User: The target is a DUF3786 domain-containing protein.

Target sequence: MIEPNYIEIGTKEFSFTILNINPQKNLLPLTININGLSFGTLDSPTYMPSFIGDLKALVQGPFHKNYNLTIENFLENLCINQELIEHYRLTLEETFDDFSKIGVRNQESIFFLFKLHKNPFFIYPNLSEEIIYAEHVPINSVESALSELIKYVATLP

Starting minibinder: LKFRHVPVSDLDPEEDAPLLDFVRREEREQERRFLEFIARHARERGPGAAAVFVRAYERVLGR

Backbone model:
């Protein structure tokens, strides 16, 4: 019997689901799971260098760092400041373009904001177009999941 | 506004305008990006290979 075609990388707080059918180093169908919510699509492959690069910048780079943003003040400060919104905008990769995305790292956590667009081109059965999803996870949950993803990708043709 | 899932209907259209405008702008840019994706697929793999994505675009327009 053939095993399931899906791979999970990471922890329950932050993980990747990968469709493992003839996987290629640069082009993998992948979603991100954040605290039990799945974002992205398995219906088109993700260009991995762009995806990994943007996540590295979020986890390790200075551009998304803001130690003044906390659970208590994040949305209030963000909602009133267009320059801050644009500054912390996430691209990731074009397979995530059905979402508006923001990412910020403070001293302890990475904060994600995801909004599923109206009239999306892919199907998201477990998400609502009427909700702005706000999740935070420990930095090292994202770091360790990303490190494992990079190792997995390195094994591929 | 605390960091939690927020129904869009709970946002104040005046106070939360920057966030709402960001989402609306991203939604407008999404269509343009998808049209470029369809065109790229058609150029690289032929019009037949792009047809699935053309049907997805037509479905969105018909909503």
């Amino acid at each position: 019997m053939i095993e399931p075609n899906y791979i999970e990388i990471g922890t329950k707080e932050f993980s990747f689901t990968i469709l493992n059918i003839n996987p290629q180093k640069n082009l993998l169908p992948l979603t991100i799971n954040i605290n039990g919510l799945s974002f992205g699509t398995l219906d088109s492959p993700t260009y991995m260098p762009s995806f990994i690069g943007d996540l590295k910048a979020l986890v390790q780079g200075p551009f998304h760092k803001n130690y003044n943003l906390t659970i208590e003040n994040f949305l209030e400060n963000l909602c009133i400041n267009q320059e801050l919104i644009e500054h912390y905008r996430l691209t990731l990769e074009e397979t995530f373009d059905d979402f508006s995305k923001i990412g910020v790292r403070n001293q302890e956590s990475i904060f994600f904001l995801f909004k599923l667009h109206k009239n999306p081109f892919f199907i998201y059965p477990n998400l609502s177009e009427e909700i702005i999803y706000a999740e935070h996870v420990p930095i090292n949950s994202v770091e360790s999941a990303l490190s494992e993803l990079i190792k997995y990708v390195a094994t591929l043709p | 506004l605390k960091f939690r899932h927020v129904p869009v209907s709970d946002l104040d259209p005046e106070e939360d305008a920057p966030l709402l405008d960001f989402v609306r702008r991203e939604e407008r840019e999404q269509e343009r990006r998808f049209l470029e994706f369809i065109a790229r697929h058609a150029r690289e793999r032929g019009p037949g290979a792009a047809a699935v994505f053309v049907r997805a675009y037509e479905r969105v327009l018909g909503r």

Reply: All structures and binding outcomes here are computed predictions, and none is an experimental measurement.

User: What does Q30Y+R40N do to the starting design?

Reply: It ranks lower, so the start remains the template, the best design so far. In the binder's first helix, Tyr30 keeps Gln30's hydrogen bond to target Asp98 but loses His117 and Phe121. Binder Asn40 gives up the salt bridge to target Glu94. Either loss could be responsible.

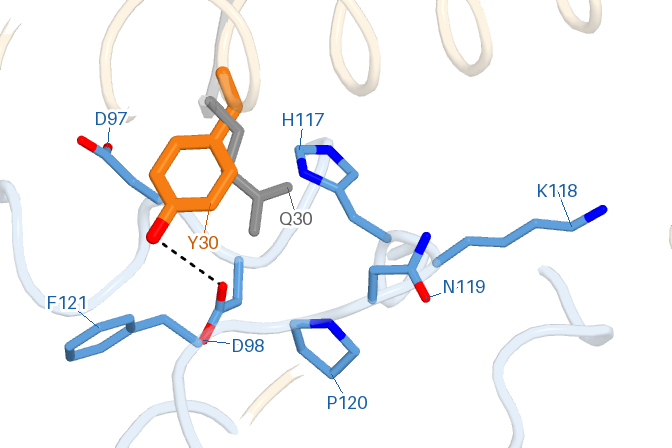
Q30Y near target Asp98, His117 and Phe121, with the old side chain gray, the new one orange and target residues blue. Throughout, dashed lines are the polar contacts of just the one model drawn; only those that persist from model to model count as bonds in the text.

User: What about F53L?

Reply: This is a predicted gain and becomes the template. In the binder's second helix, Phe53 has no consistent partner on the target, whereas Leu53 rests against target Phe122. The smaller, branched side chain probably fits beside that ring more easily.

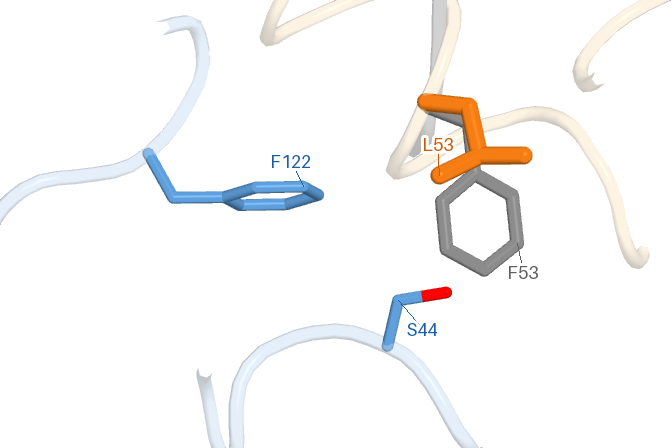
F53L with target Ser44 and Phe122, the old binder overlaid on the new pose.

User: How does F3R+Q30E fare?

Reply: It ranks about level, and the template stays. Binder Arg3 abandons the loop's contacts with a largely hydrophobic target patch, including Ile71, Phe74 and Leu75. Binder Glu30 still hydrogen-bonds to target His117 but brings negative charge near Asp98. New contacts elsewhere, such as binder Val6 with target Leu75, may compensate.

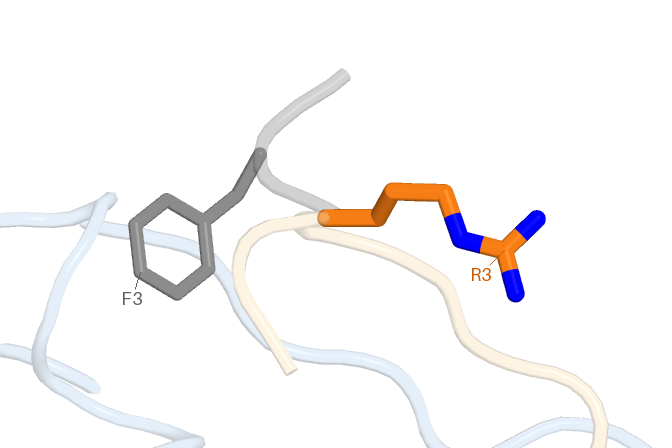
F3R in overlaid binders, with no target residue near enough to draw.

User: And F3K+R4N?

Reply: The modelled interface improves, and both changes carry forward. Binder Lys3 also leaves the hydrophobic patch, but where Arg4 only grazes the target, Asn4 meets its Ile71 and forms a backbone-to-backbone hydrogen bond with its Ala134. The loop may be seated better, though neither change is tested alone.

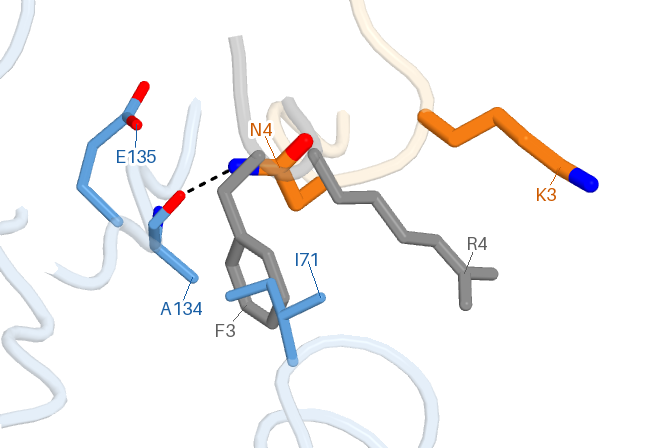
F3K+R4N in overlaid binders, beside target Ile71, Ala134 and Glu135.

User: What happens with P18I?

Reply: The result is a predicted loss. Early in the first helix, binder Ile18 keeps target Cys79 but trades Ile80 and Gln82 for Asn81 and Ile85, while binder Asn4 loses contacts. Proline's rigid ring may help position this end of the helix, and the template keeps it.

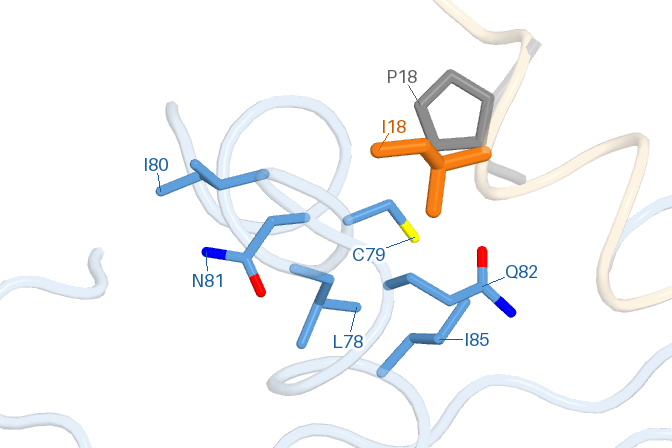
P18I beside target Cys79, Ile80, Asn81, Gln82 and Ile85.

User: How does E27H compare?

Reply: It ranks below the template. Binder His27 preserves Glu27's contact with target His117 and its hydrogen bond to the Lys118 backbone, but the salt bridge to target Lys115 disappears. A mostly neutral histidine is probably a poor substitute for a carboxylate facing lysine.

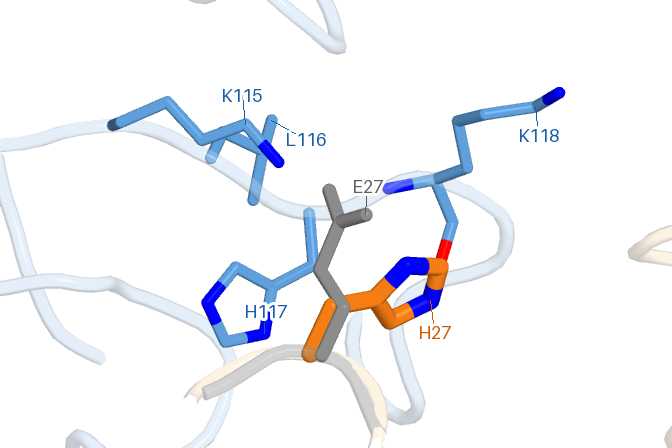
E27H with target Lys115, His117 and Lys118.

User: What does Y57L do?

Reply: The modelled interface deteriorates. Tyr57, on the binder's second helix, lies against target Phe121, while Leu57 makes no lasting target contact. Leucine apparently lacks the reach to replace the aromatic ring, so tyrosine stays.

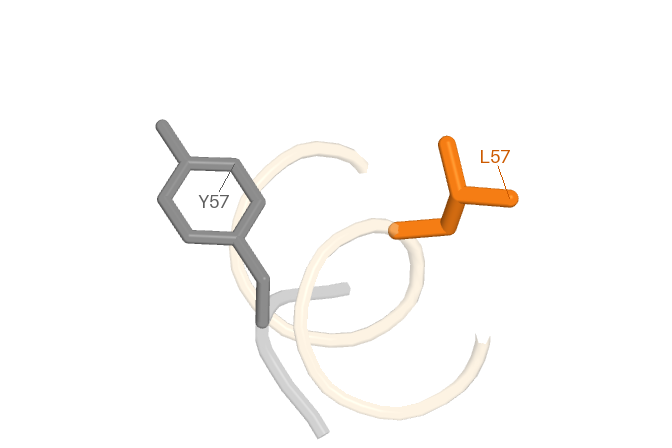
Y57L in overlaid binders, with no target residue within drawing range.

User: And L19M+Y57W?

Reply: This variant ranks lower and is dropped. Binder Trp57 still meets target Phe121. In the first helix, Met19 keeps most of Leu19's hydrophobic neighbors and adds a backbone hydrogen bond to target Cys79, but loses Ile132. Either replacement may fit less well, and the contacts do not settle which.

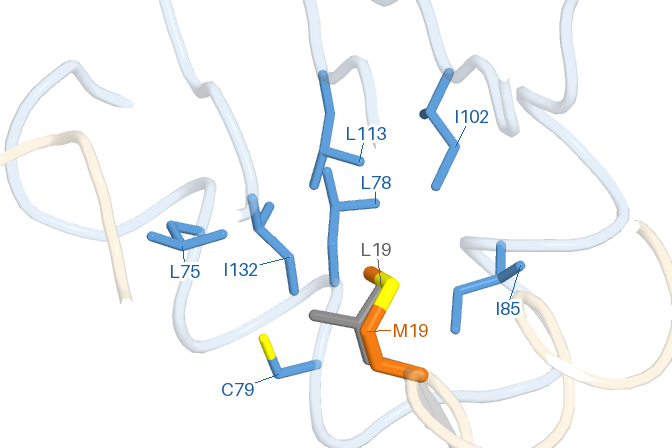
L19M among target Leu78, Cys79, Ile85, Leu113 and Ile132.

User: What comes of E15R+H41T?

Reply: It brings a predicted gain, making a new template. Binder Glu15, in a loop, only brushes the target, whereas Arg15 forms a salt bridge with target Glu76 and leans on Ile80. Binder Thr41 loses His41's faint contact with target Ser44 and Pro45. The new charge pairing is a plausible cause, but the changes come together.

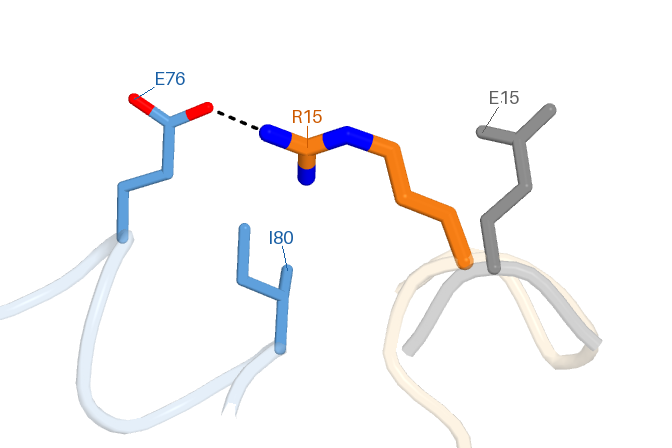
E15R with target Glu76 and Ile80.

User: What about L11R+L53F?

Reply: The predicted loss is large, and neither change is kept. Binder Arg11 touches target Ile132 as Leu11 does, but puts a charge near a hydrophobic side chain. Restoring binder Phe53 removes the contact with target Phe122. That agrees with the earlier preference for leucine, although the loop change may add to the cost.

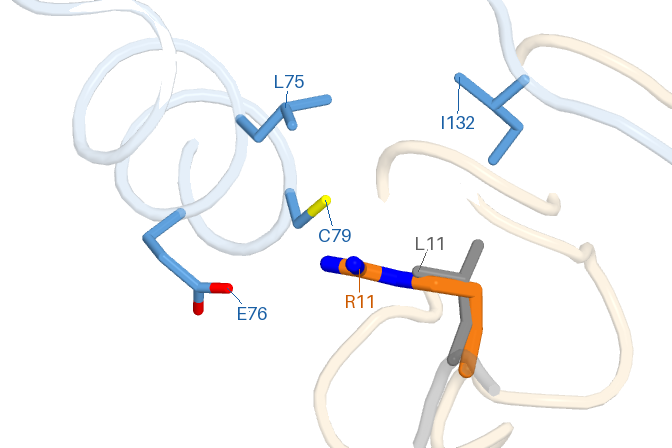
L11R near target Leu75, Glu76, Cys79 and Ile132.

User: How does F22Y+R63L rank?

Reply: About the same, so the template holds. Binder Tyr22 stays against target Ile85, Arg89 and Ile102, exchanging Phe22's contact with target Ser100 for a hydrogen bond to the Lys101 backbone. At the binder's tail, Leu63 loses only marginal contacts. Either ring seems acceptable at position 22.

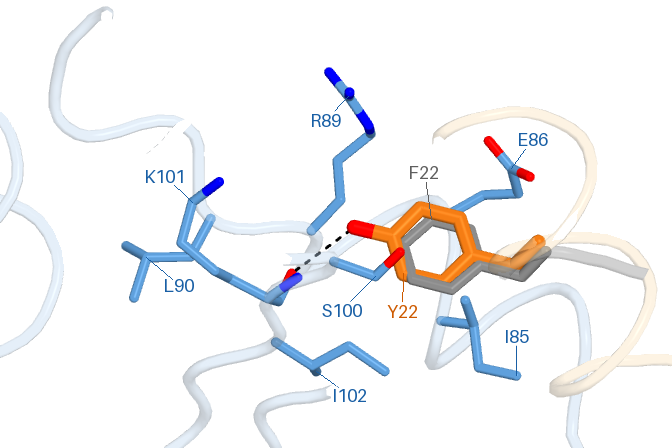
F22Y among target Ile85, Arg89, Ser100, Lys101 and Ile102.

User: And N4G+D16A?

Reply: The prediction is essentially unchanged. Binder Gly4 retains the backbone hydrogen bond to target Ala134, which needs no side chain, and binder Ala16 sits more loosely against target Cys79 than Asp16 does. Neither original side chain appears essential, though both stay in the template.

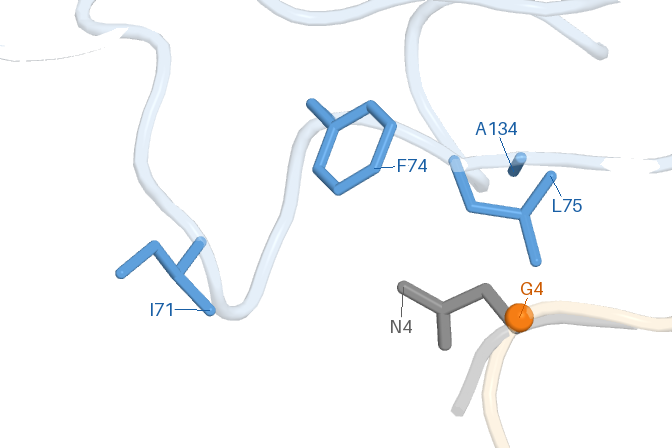
N4G near target Ile71, Phe74, Leu75 and Ala134.

User: What does R15K do?

Reply: It ranks level with the template, which keeps arginine. Binder Lys15 preserves both the salt bridge to target Glu76 and the contact with Ile80, suggesting that either long, positive side chain serves.

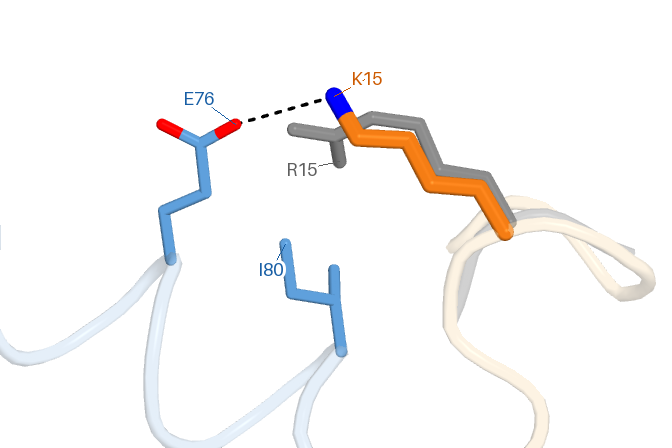
R15K beside target Glu76 and Ile80.

User: What about Q30N+V60R?

Reply: There is no clear predicted change, and neither is adopted. The shorter binder Asn30 loses its hydrogen bond to target His117, yet still touches that residue and Phe121 and bonds to Asp98. On the second helix, Arg60 keeps Val60's contact with target Phe121 and adds a hydrogen bond to the Asn119 backbone.

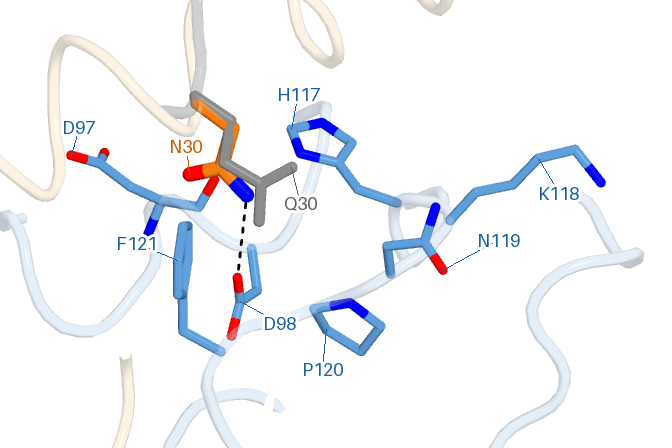
Q30N with target Asp98, His117 and Phe121.

User: And N4R+V60R?

Reply: The modelled interface holds steady, as does the template. Binder Arg4 keeps the backbone bond to target Ala134 and adds a salt bridge to Glu135, while binder Arg60 again reaches target Asn119. Backbone pairing seems to matter more than side-chain identity at position 4.

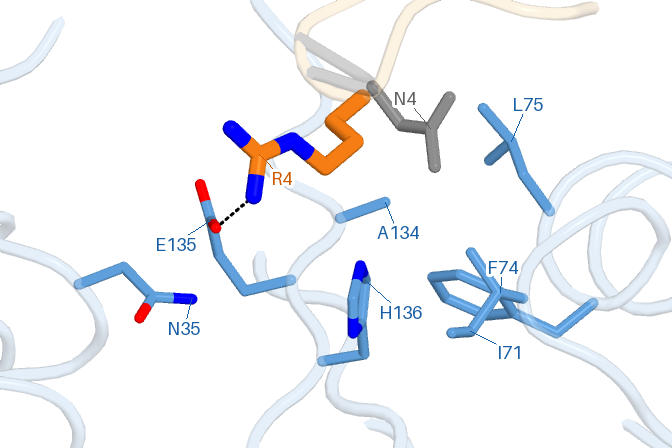
N4R near target Ile71, Ala134 and Glu135.

User: What does V60R do alone?

Reply: It ranks about the same, so valine stays. Binder Arg60 makes the extra hydrogen bond to the backbone of target Asn119, but the cost of ordering a flexible side chain and displacing water may cancel the benefit.

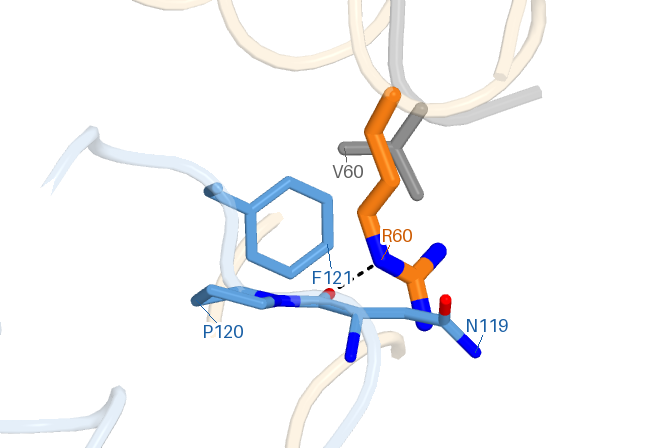
V60R beside target Asn119, Pro120 and Phe121.

User: How does R33Y+F34I fare?

Reply: The modelled interface deteriorates sharply, and the template is kept. In the first helix, Tyr33 removes a like-charge approach to target Arg89 but loses contact with Asp97. Binder Ile34 keeps target Phe121 without reaching Phe122, and binder Gln30 parts from target His117. This whole patch seems to loosen, though neither change can be singled out.

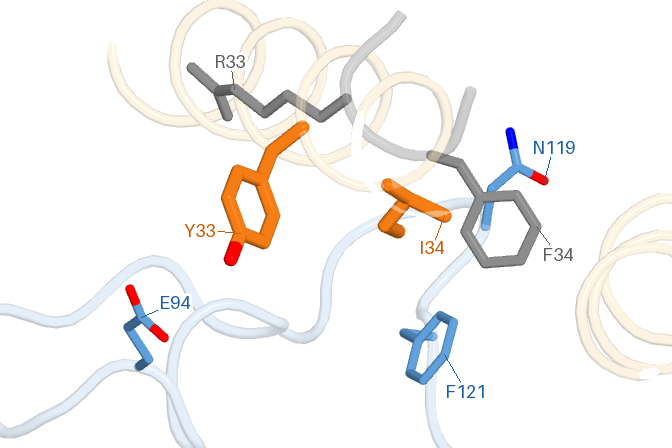
R33Y+F34I in overlaid binders, with target Glu94, Asn119 and Phe121.

User: What happens with L19E?

Reply: It gives a predicted loss, so leucine stays. Binder Glu19 still touches target Cys79 but loses the backbone bond to it, along with Leu113 and Ile132. Binder Arg15 also loses its salt bridge. A carboxylate is probably costly in such hydrophobic surroundings.

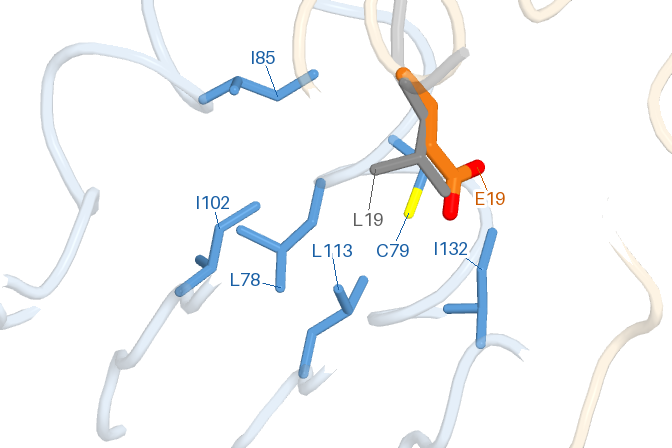
L19E among target Cys79, Leu113 and Ile132.

User: And V52I?

Reply: The ranking hardly moves, and the template stands. Valine and isoleucine at this position in the binder's second helix both merely skim target Asp43, so the extra carbon probably has little to engage.

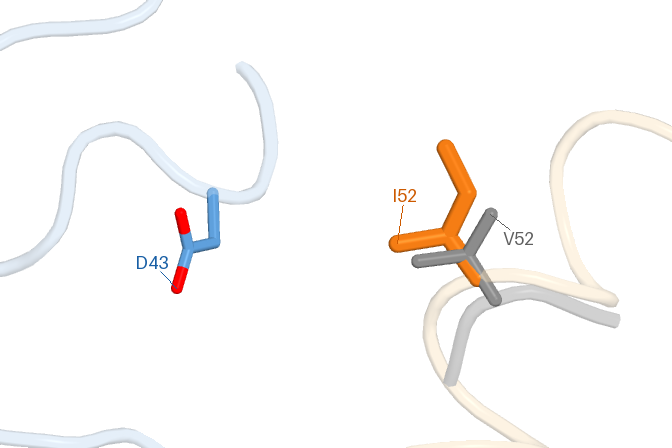
V52I near target Asp43.

User: Which design ranks highest overall?

Reply: The one carrying F3K+R4N+E15R+H41T+F53L, a large predicted gain over the start with a confidently modelled interface.

Its sequence: LKKNHVPVSDLDPERDAPLLDFVRREEREQERRFLEFIARTARERGPGAAAVLVRAYERVLGR

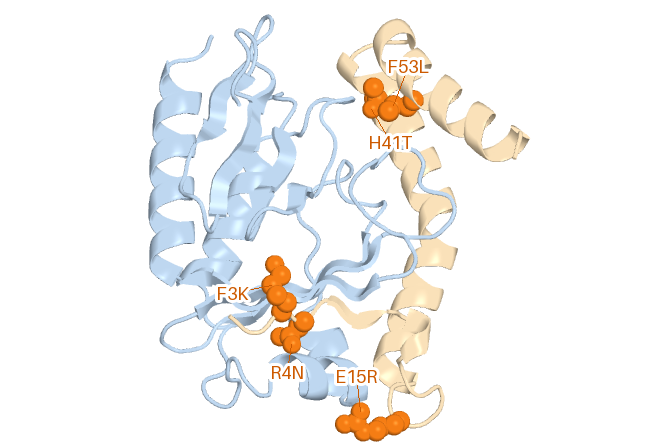
The final complex, with the target pale blue, the binder pale orange and side chains that differ from the start as orange spheres.

User: What does this target want from a binder?

Reply: The predictions favor well-fitted hydrophobic side chains in two areas. Binder Phe34, Leu53 and Tyr57 cover target Phe121 and Phe122. Binder Leu19 sits against target Cys79, Leu113 and Ile132, with an aromatic ring at binder position 22 beside target Ile85 and Ile102.

Around these, they favor complementary charges: glutamate at binder position 27 for target Lys115, arginine or lysine at 15 for target Glu76, and possibly arginine at 40 for target Glu94. Binder position 30 suits a modestly sized polar side chain that stays by target Asp98 and His117. Binder residues 4, 6 and 8 pair through their backbones with target Ala134, Ile132 and Glu130.

The predictions argue against putting an acid at binder position 19, removing the acid at 27, swapping Pro18 for isoleucine, shortening Tyr57, placing phenylalanine at 53, or replacing Arg33 and Phe34 together. Extra polar contacts at the edges, as at positions 4 and 60, bring no clear predicted gain.